# Designing a minibinder against ribosomal protein eS6

The target is small ribosomal subunit protein eS6 from Natrialba.

Target sequence: MASFTVVVGDPDSGSSYQLEAAEQDANRFVGKAIGEEVDGTAVGLDGYTLEITGGSDDAGRPLNGEVAGANLTEVLMEDRQTGFRPSRDGERRRITVRGSEVSDAVAQINAAIVGRGSTDIDDLLGDDADE

Starting binder: SIVYNAYVRVSNGNKAMIAIIRFPADSIEKVFEYAPIYVEQFARMFGLEVDIDDLEIESEELEDEDESLTLTIVDKKTGDIYILKVRKEN

This is the structural model for those sequences.
Amino acid sequence: MASFTVVVGDPDSGSSYQLEAAEQDANRFVGKAIGEEVDGTAVGLDGYTLEITGGSDDAGRPLNGEVAGANLTEVLMEDRQTGFRPSRDGERRRITVRGSEVSDAVAQINAAIVGRGSTDIDDLLGDDADE
Amino acid sequence: SIVYNAYVRVSNGNKAMIAIIRFPADSIEKVFEYAPIYVEQFARMFGLEVDIDDLEIESEELEDEDESLTLTIVDKKTGDIYILKVRKEN
Repeated sequence: MASFTVVVGDPDSGSSYQLEAAEQDANRFVGKAIGEEVDGTAVGLDGYTLEITGGSDDAGRPLNGEVAGANLTEVLMEDRQTGFRPSRDGERRRITVRGSEVSDAVAQINAAIVGRGSTDIDDLLGDDADE
Repeated sequence: SIVYNAYVRVSNGNKAMIAIIRFPADSIEKVFEYAPIYVEQFARMFGLEVDIDDLEIESEELEDEDESLTLTIVDKKTGDIYILKVRKEN
């Protein structure tokens, strides 16, 4: 049975909201991938449309939009040489990421509002949004 | 397992964006590996386009006592600043 924390960003206000989707609402996300839309009803945002922008599993491995499916894989990324520090010259590191598709392994979904309803978000969420 | 919370701040709105990153207890260093990916995802939540290749980690601060980490990440194309703070969930 899937359950997700869903962090929703509002590009208009610059605010974000930490919401939950469980049971049947969570199923609206399963099988969808980064870039796909979900009806905001799944998190109590009736009339809104969300776009999945990312997410992570419960071990902190991010979903990667360039990787198909829902399984873990390694990707090679360039090592960046800035203040973080480069222990090696000019190099690539293997980083474990998860595929872009939401599955039961996902713990957090990141989404953006891409379609607005007529009701303010604060009114839909009630006092929780003001806290 | 120890859960770490990461907080991302986008300078262009002075709005805080919160992401929770869960990772193994001895893996705070893995946040360095994932930081550019998370910054890209969170920037998109606010309608900002970020190319991972334009992100540079400008500074990092590790507090051994609390096992907390702060990364300052700059988009060298736009000058936007992203602050990623990570610490143990209490």

All structures and binding changes here are computed predictions, not laboratory measurements.

## I37R/F46L

If I37R/F46L were made, binding would probably be compromised. Both positions lie in the binder's first helix. I37 rests against target P62 and M77, whereas arginine keeps only P62. F46 covers target G9 and G14 through S16, whereas leucine reaches only G14. Either loss of nonpolar contact could be responsible, and the starting design remains the parent sequence.

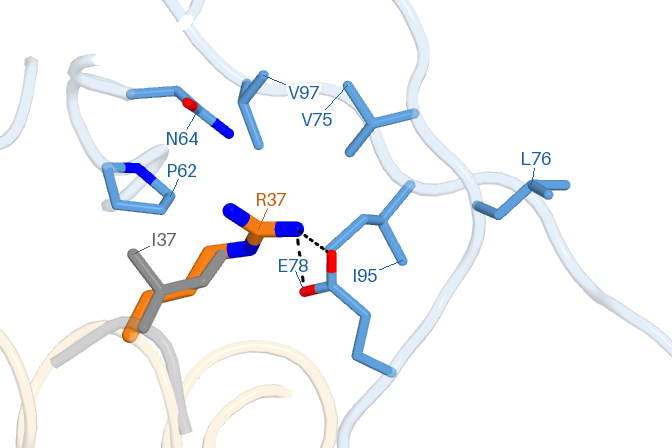
I37R near target P62, I95 and V97, with the old side chain gray, the new one orange and target residues blue. Each close-up shows one of several predicted models, with close polar atoms joined by dashes; the text goes by what most predictions agree on, which may be fewer bonds.

## I21L/P36L/I37L/R44T

The short version for I21L/P36L/I37L/R44T: likely better binding. In the binder's second strand, L21 meets target V7 and Q108, where isoleucine had no stable contact. In the helix, L37 keeps P62 and M77, T44 keeps T53, and L36 only grazes R80 and Q81. The new strand contact may help, as may removing a helical proline, although binder Y38 loses some packing. This variant becomes the parent sequence.

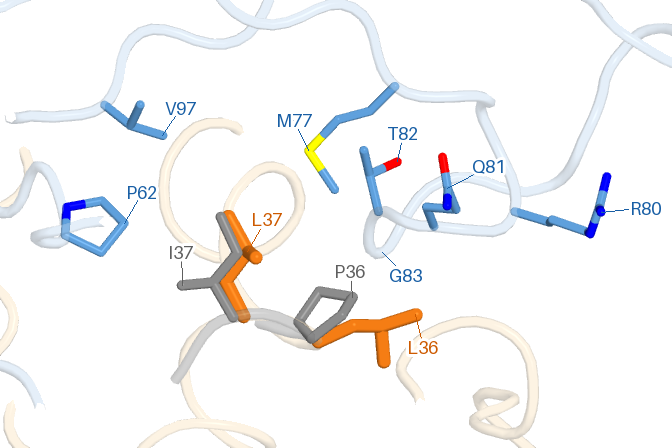
I37L and P36L beside target P62, M77, R80 and Q81.

## Y34F/F46Y

Y34F/F46Y is expected to lower affinity for the target. Without its hydroxyl, binder residue 34 still lies against target R61, P62 and I95 but loses its hydrogen bond to the T96 backbone. Y46 gains a bond to the target's S15 backbone, while binder L21 slips off Q108. The hydroxyl at 34 may be the more valuable one, though the pair cannot be separated. Neither substitution is kept.

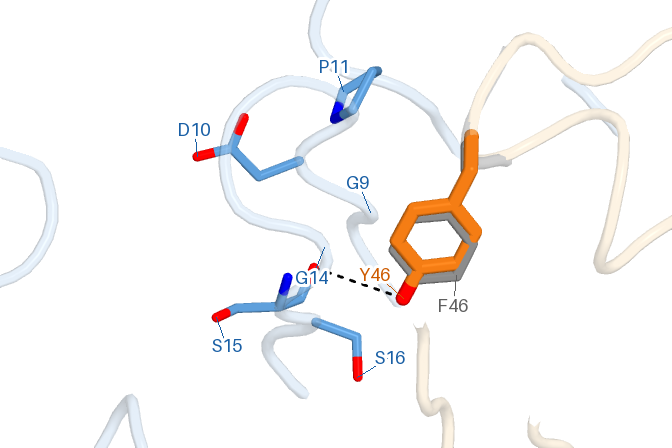
F46Y against target G9, D10, G14 and S15.

## M17Y/Q41N

If M17Y/Q41N were made, binding would probably be greatly improved. Y17, in the second strand, touches target G14 as methionine did. In the helix, Q41 hydrogen bonds to target N110 and the G55 and L63 backbones, while the shorter N41 only brushes this area. Losing hydrogen bonds hardly explains a gain, but the helix may seat better, since binder Y38 regains P62 and F46 regains S16. Both substitutions enter the parent sequence.

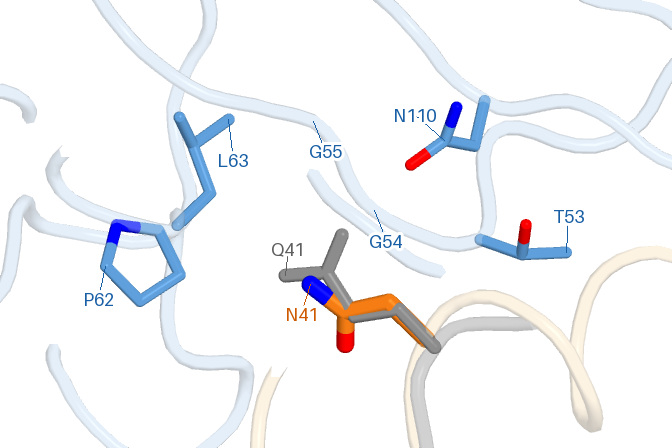
Q41N facing target G55, L63 and N110.

## L36I/Y38P

The short version for L36I/Y38P: likely much worse binding. I36 gives up leucine's contact with target Q81. P38 loses both the tyrosine's packing against P62 and its hydrogen bond to the G60 backbone. Proline also lacks the amide hydrogen a helix needs, so distortion may explain why binder I20, L21 and F46 lose contacts too. The parent sequence stands.

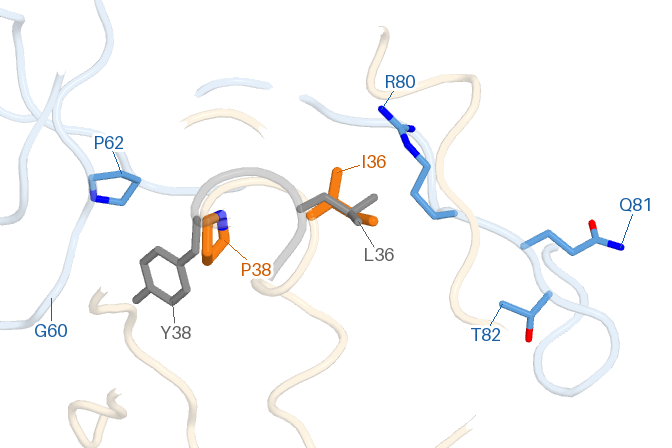
L36I and Y38P near target G60, P62, R80 and Q81.

## Y17H/L21K/R22K/L36V

Y17H/L21K/R22K/L36V is expected to lower affinity sharply. H17 and V36 keep their target partners, G14 and Q81. K21 trades packing against V7 for a hydrogen bond to S56, and K22 loses arginine's main-chain bond to Q108. Binder I18 and I20 also lose backbone bonds to target G14 and Q18, suggesting that the second strand is coming away. The variant is dropped.

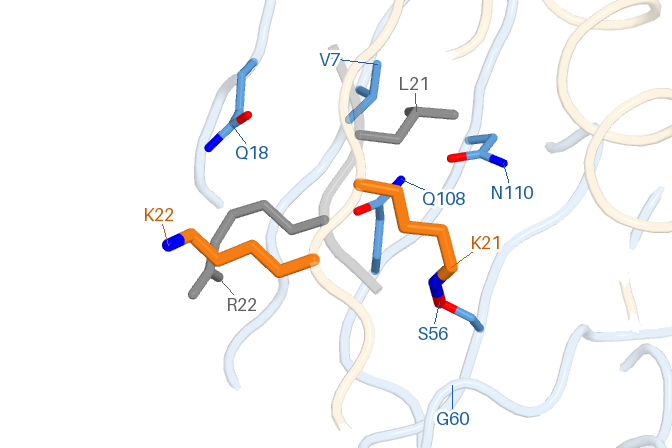
L21K and R22K near target V7, S56 and Q108.

## A19Y/R22Q

If A19Y/R22Q were made, binding would probably be severely compromised. Binder A19 sits lightly against target S16, whereas tyrosine grazes Q108 instead. Q22 loses the main-chain bond to Q108, binder I20 its bond to Q18, and L21 its contact with V7. The bulky ring may displace the strand, though the loss of arginine could also matter. Neither is carried forward.

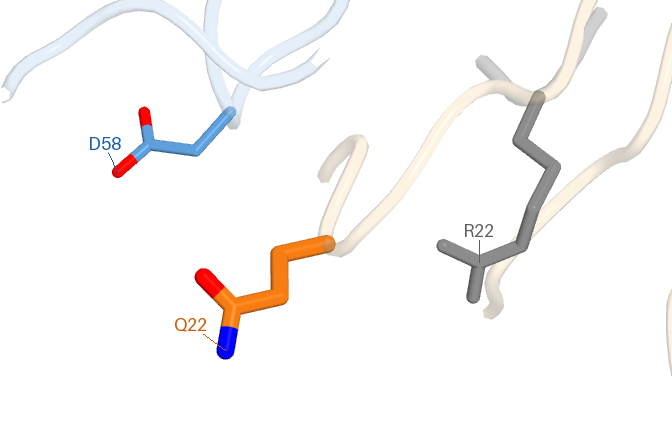
R22Q near target D58, with the old binder laid onto the new pose.

## I18V/F23Y

The short version for I18V/F23Y: likely better binding. In the second strand, V18 preserves the main-chain bonds to target G14 and S16. Y23 settles against S56, which phenylalanine only skimmed, and binder T44 gains a bond to the T53 backbone. A hydroxyl-bearing ring plausibly suits the polar surface at S56, although neither substitution is tested alone. Both join the parent sequence.

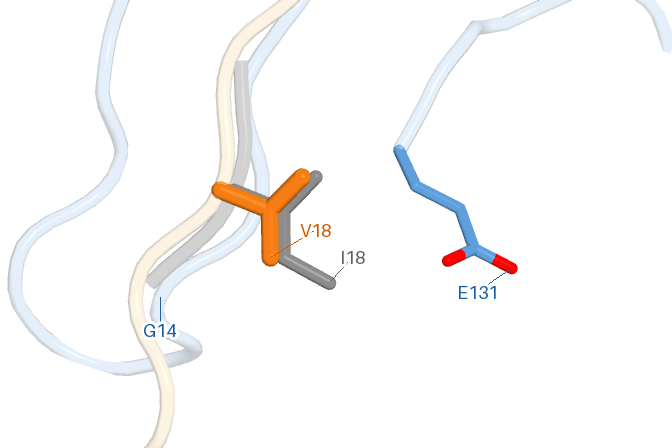
I18V with target G14 and E131.

## F32Y/E33F/Y34R/D53H

F32Y/E33F/Y34R/D53H is expected to lower affinity. Y32 exchanges packing against target Q81, G83 and F84 for a bond to the G83 backbone. F33 moves from Q81 and I95 to R93. R34 bonds to the A59 and G60 backbones but abandons P62, I95 and T96, while H53, in a binder loop, loses a marginal contact with R80. The new polar bonds apparently fail to repay the lost packing, and the parent sequence is retained.

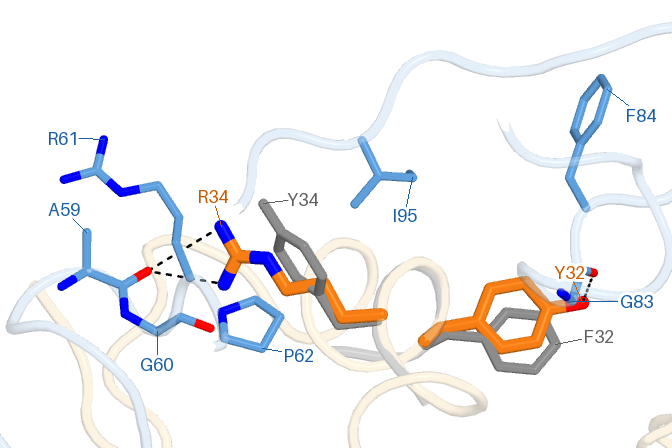
Y34R and F32Y near target G60, R61, P62, G83 and F84.

## K15P/M45D

If K15P/M45D were made, binding would probably be badly compromised, and the binder can no longer be placed reliably. In the parent sequence, loop residue K15 hydrogen bonds to the target's P11 and D12 backbones, which proline cannot do. M45 lies against target V7, G9 and N110, where aspartate would put a charge on a largely nonpolar patch. Either could be damaging, and both are discarded.

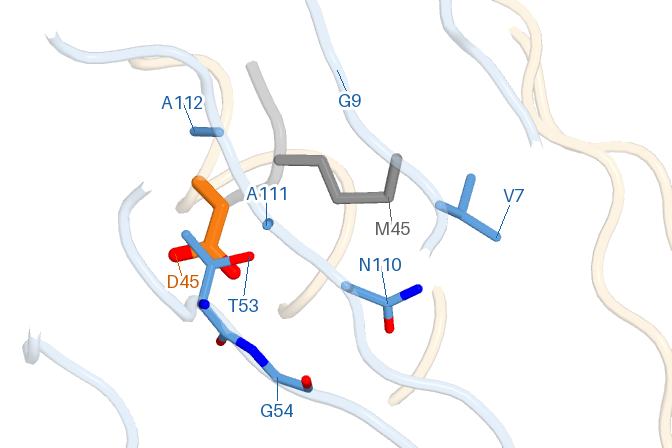
M45D near target V7, G9 and N110, with the variant laid onto the earlier design's pose.

## A19F/D53Y

The short version for A19F/D53Y: likely much worse binding. Neither ring makes substantial contact, with F19 skimming target S16 and Y53 skimming E78 and R80. Meanwhile binder K15 loses its bonds to P11 and D12, and V18 its backbone pairing with G14. As with A19Y, extra bulk at 19 may be unsettling the strand. The parent sequence is unchanged.

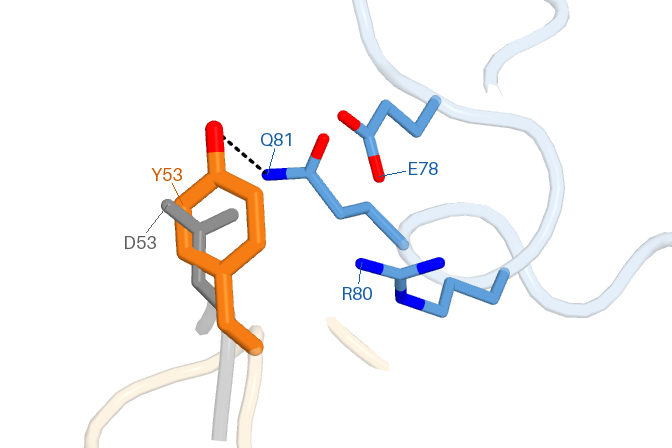
D53Y beside target E78, R80 and Q81.

## A16G/L21I/Y34E/N41K

A16G/L21I/Y34E/N41K is expected to lower affinity greatly, and no dependable docked structure emerges. G16 makes the strand more flexible near target G14, and I21 restores a residue that earlier missed V7 and Q108. E34 removes the ring that covers P62 and I95, while K41 puts a long, charged side chain near G55 and N110. The blame cannot be apportioned, and none is kept.

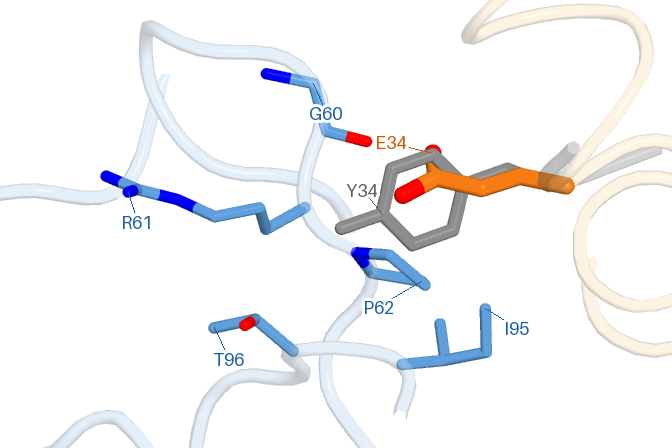
Y34E near target R61, P62, I95 and T96, with the variant laid onto the earlier design's pose.

## Y17Q/A19H/L37V/D53Q

If Y17Q/A19H/L37V/D53Q were made, binding would probably be heavily compromised. V37 retains target P62 and M77, and Q53 loses only a faint contact with R80. In the strand, Q17 leaves G14 and H19 grazes Q108, while binder K15, V18 and I20 each lose a hydrogen bond. Once again a larger residue at 19 accompanies a loosened strand, and the variant is set aside.

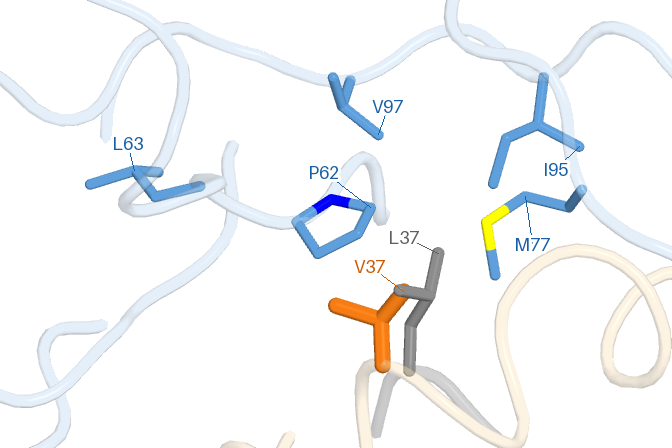
L37V beside target P62, M77 and I95.

## F32H/I52Y

The short version for F32H/I52Y: likely no real change in binding. H32 stays against target Q81 and F84 and reaches R85, but loses the main-chain bond to Q81. Loop residue Y52 keeps M77 and adds a bond to the E78 backbone. Binder D53 and E60 gain bonds while E33, T44 and M45 lose contacts, so the changes seem to cancel. The parent sequence stays.

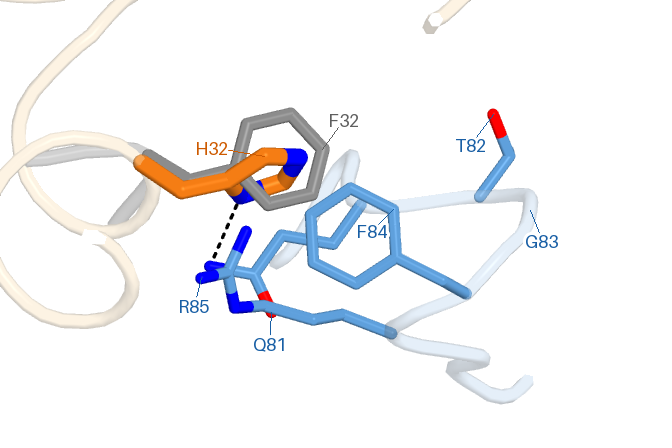
F32H near target Q81, F84 and R85.

## Y23T/N41Y

Y23T/N41Y is expected to lower affinity substantially. T23 hardly reaches target S56. Y41 makes more contact than asparagine, lying against G54, P62 and L63 and bonding to the L63 backbone. However, binder Y38 loses P62, and T44 and I20 lose hydrogen bonds. The ring may fit only at its neighbors' expense, though the shortened residue 23 may contribute. Neither is adopted.

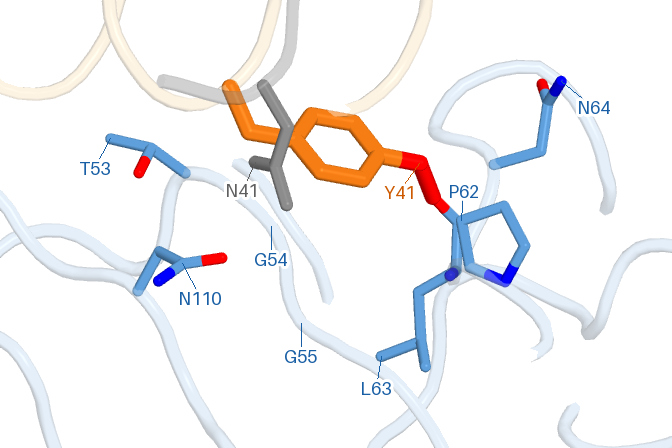
N41Y against target G54, P62 and L63.

## E33L/Y38G/F46L/L69P

If E33L/Y38G/F46L/L69P were made, binding would probably be severely compromised, with the binder's position left uncertain. L33 replaces a glutamate that contacts target Q81 and I95. G38 removes the ring at G60 and P62, and L46 shrinks the cover over G9 and G14 through S16. P69 puts proline in the binder's fourth strand, where leucine meets F84. Both fold and interface may suffer, and the variant is rejected.

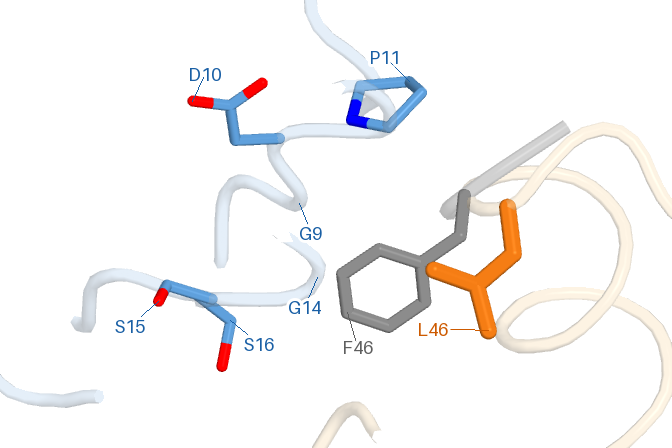
F46L near target G9, G14, S15 and S16, with the variant laid onto the earlier design's pose.

## The best design and what the target wants

The best design carries M17Y/I18V/I21L/F23Y/P36L/I37L/Q41N/R44T. Its interface is modelled with confidence, and its predicted binding is far better than the starting binder's.

Final binder: SIVYNAYVRVSNGNKAYVAILRYPADSIEKVFEYALLYVENFATMFGLEVDIDDLEIESEELEDEDESLTLTIVDKKTGDIYILKVRKEN

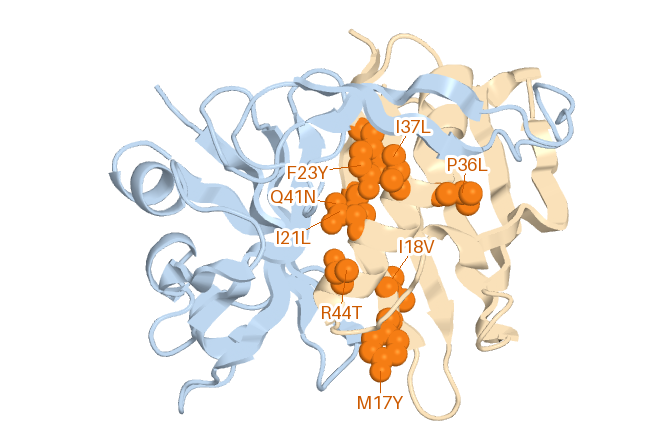
The final complex, with the target pale blue, the binder pale orange and side chains that differ from the start as orange spheres.

Since substitutions always came in groups, preferences at single positions are inferences. The predictions favor a second strand that lies close to the target, with main-chain bonds from binder V18, I20 and R22 to target G14, S16, Q18 and Q108. Around these they favor K15 to bond with the P11 and D12 backbones, tyrosine at 17, a small alanine at 19, leucine at 21 against V7, and tyrosine at 23 against S56.

Along the helix, they favor tyrosines at 34 and 38, which flank target P62 and bond to the T96 and G60 backbones. Position 37 suits an aliphatic residue against P62 and M77, 41 a compact asparagine, and 44 a threonine beside T53. Nonpolar M45 and F46 cover the target's V7, G9 and G14 through S16. Positions 32 and 52 appear more tolerant.

The predictions disfavor bulk at 19 or 41, charge at 21, 34, 37 or 45, and proline or glycine in place of contacting side chains. Above all, they disfavor new contacts that come at the cost of the strand's backbone bonds.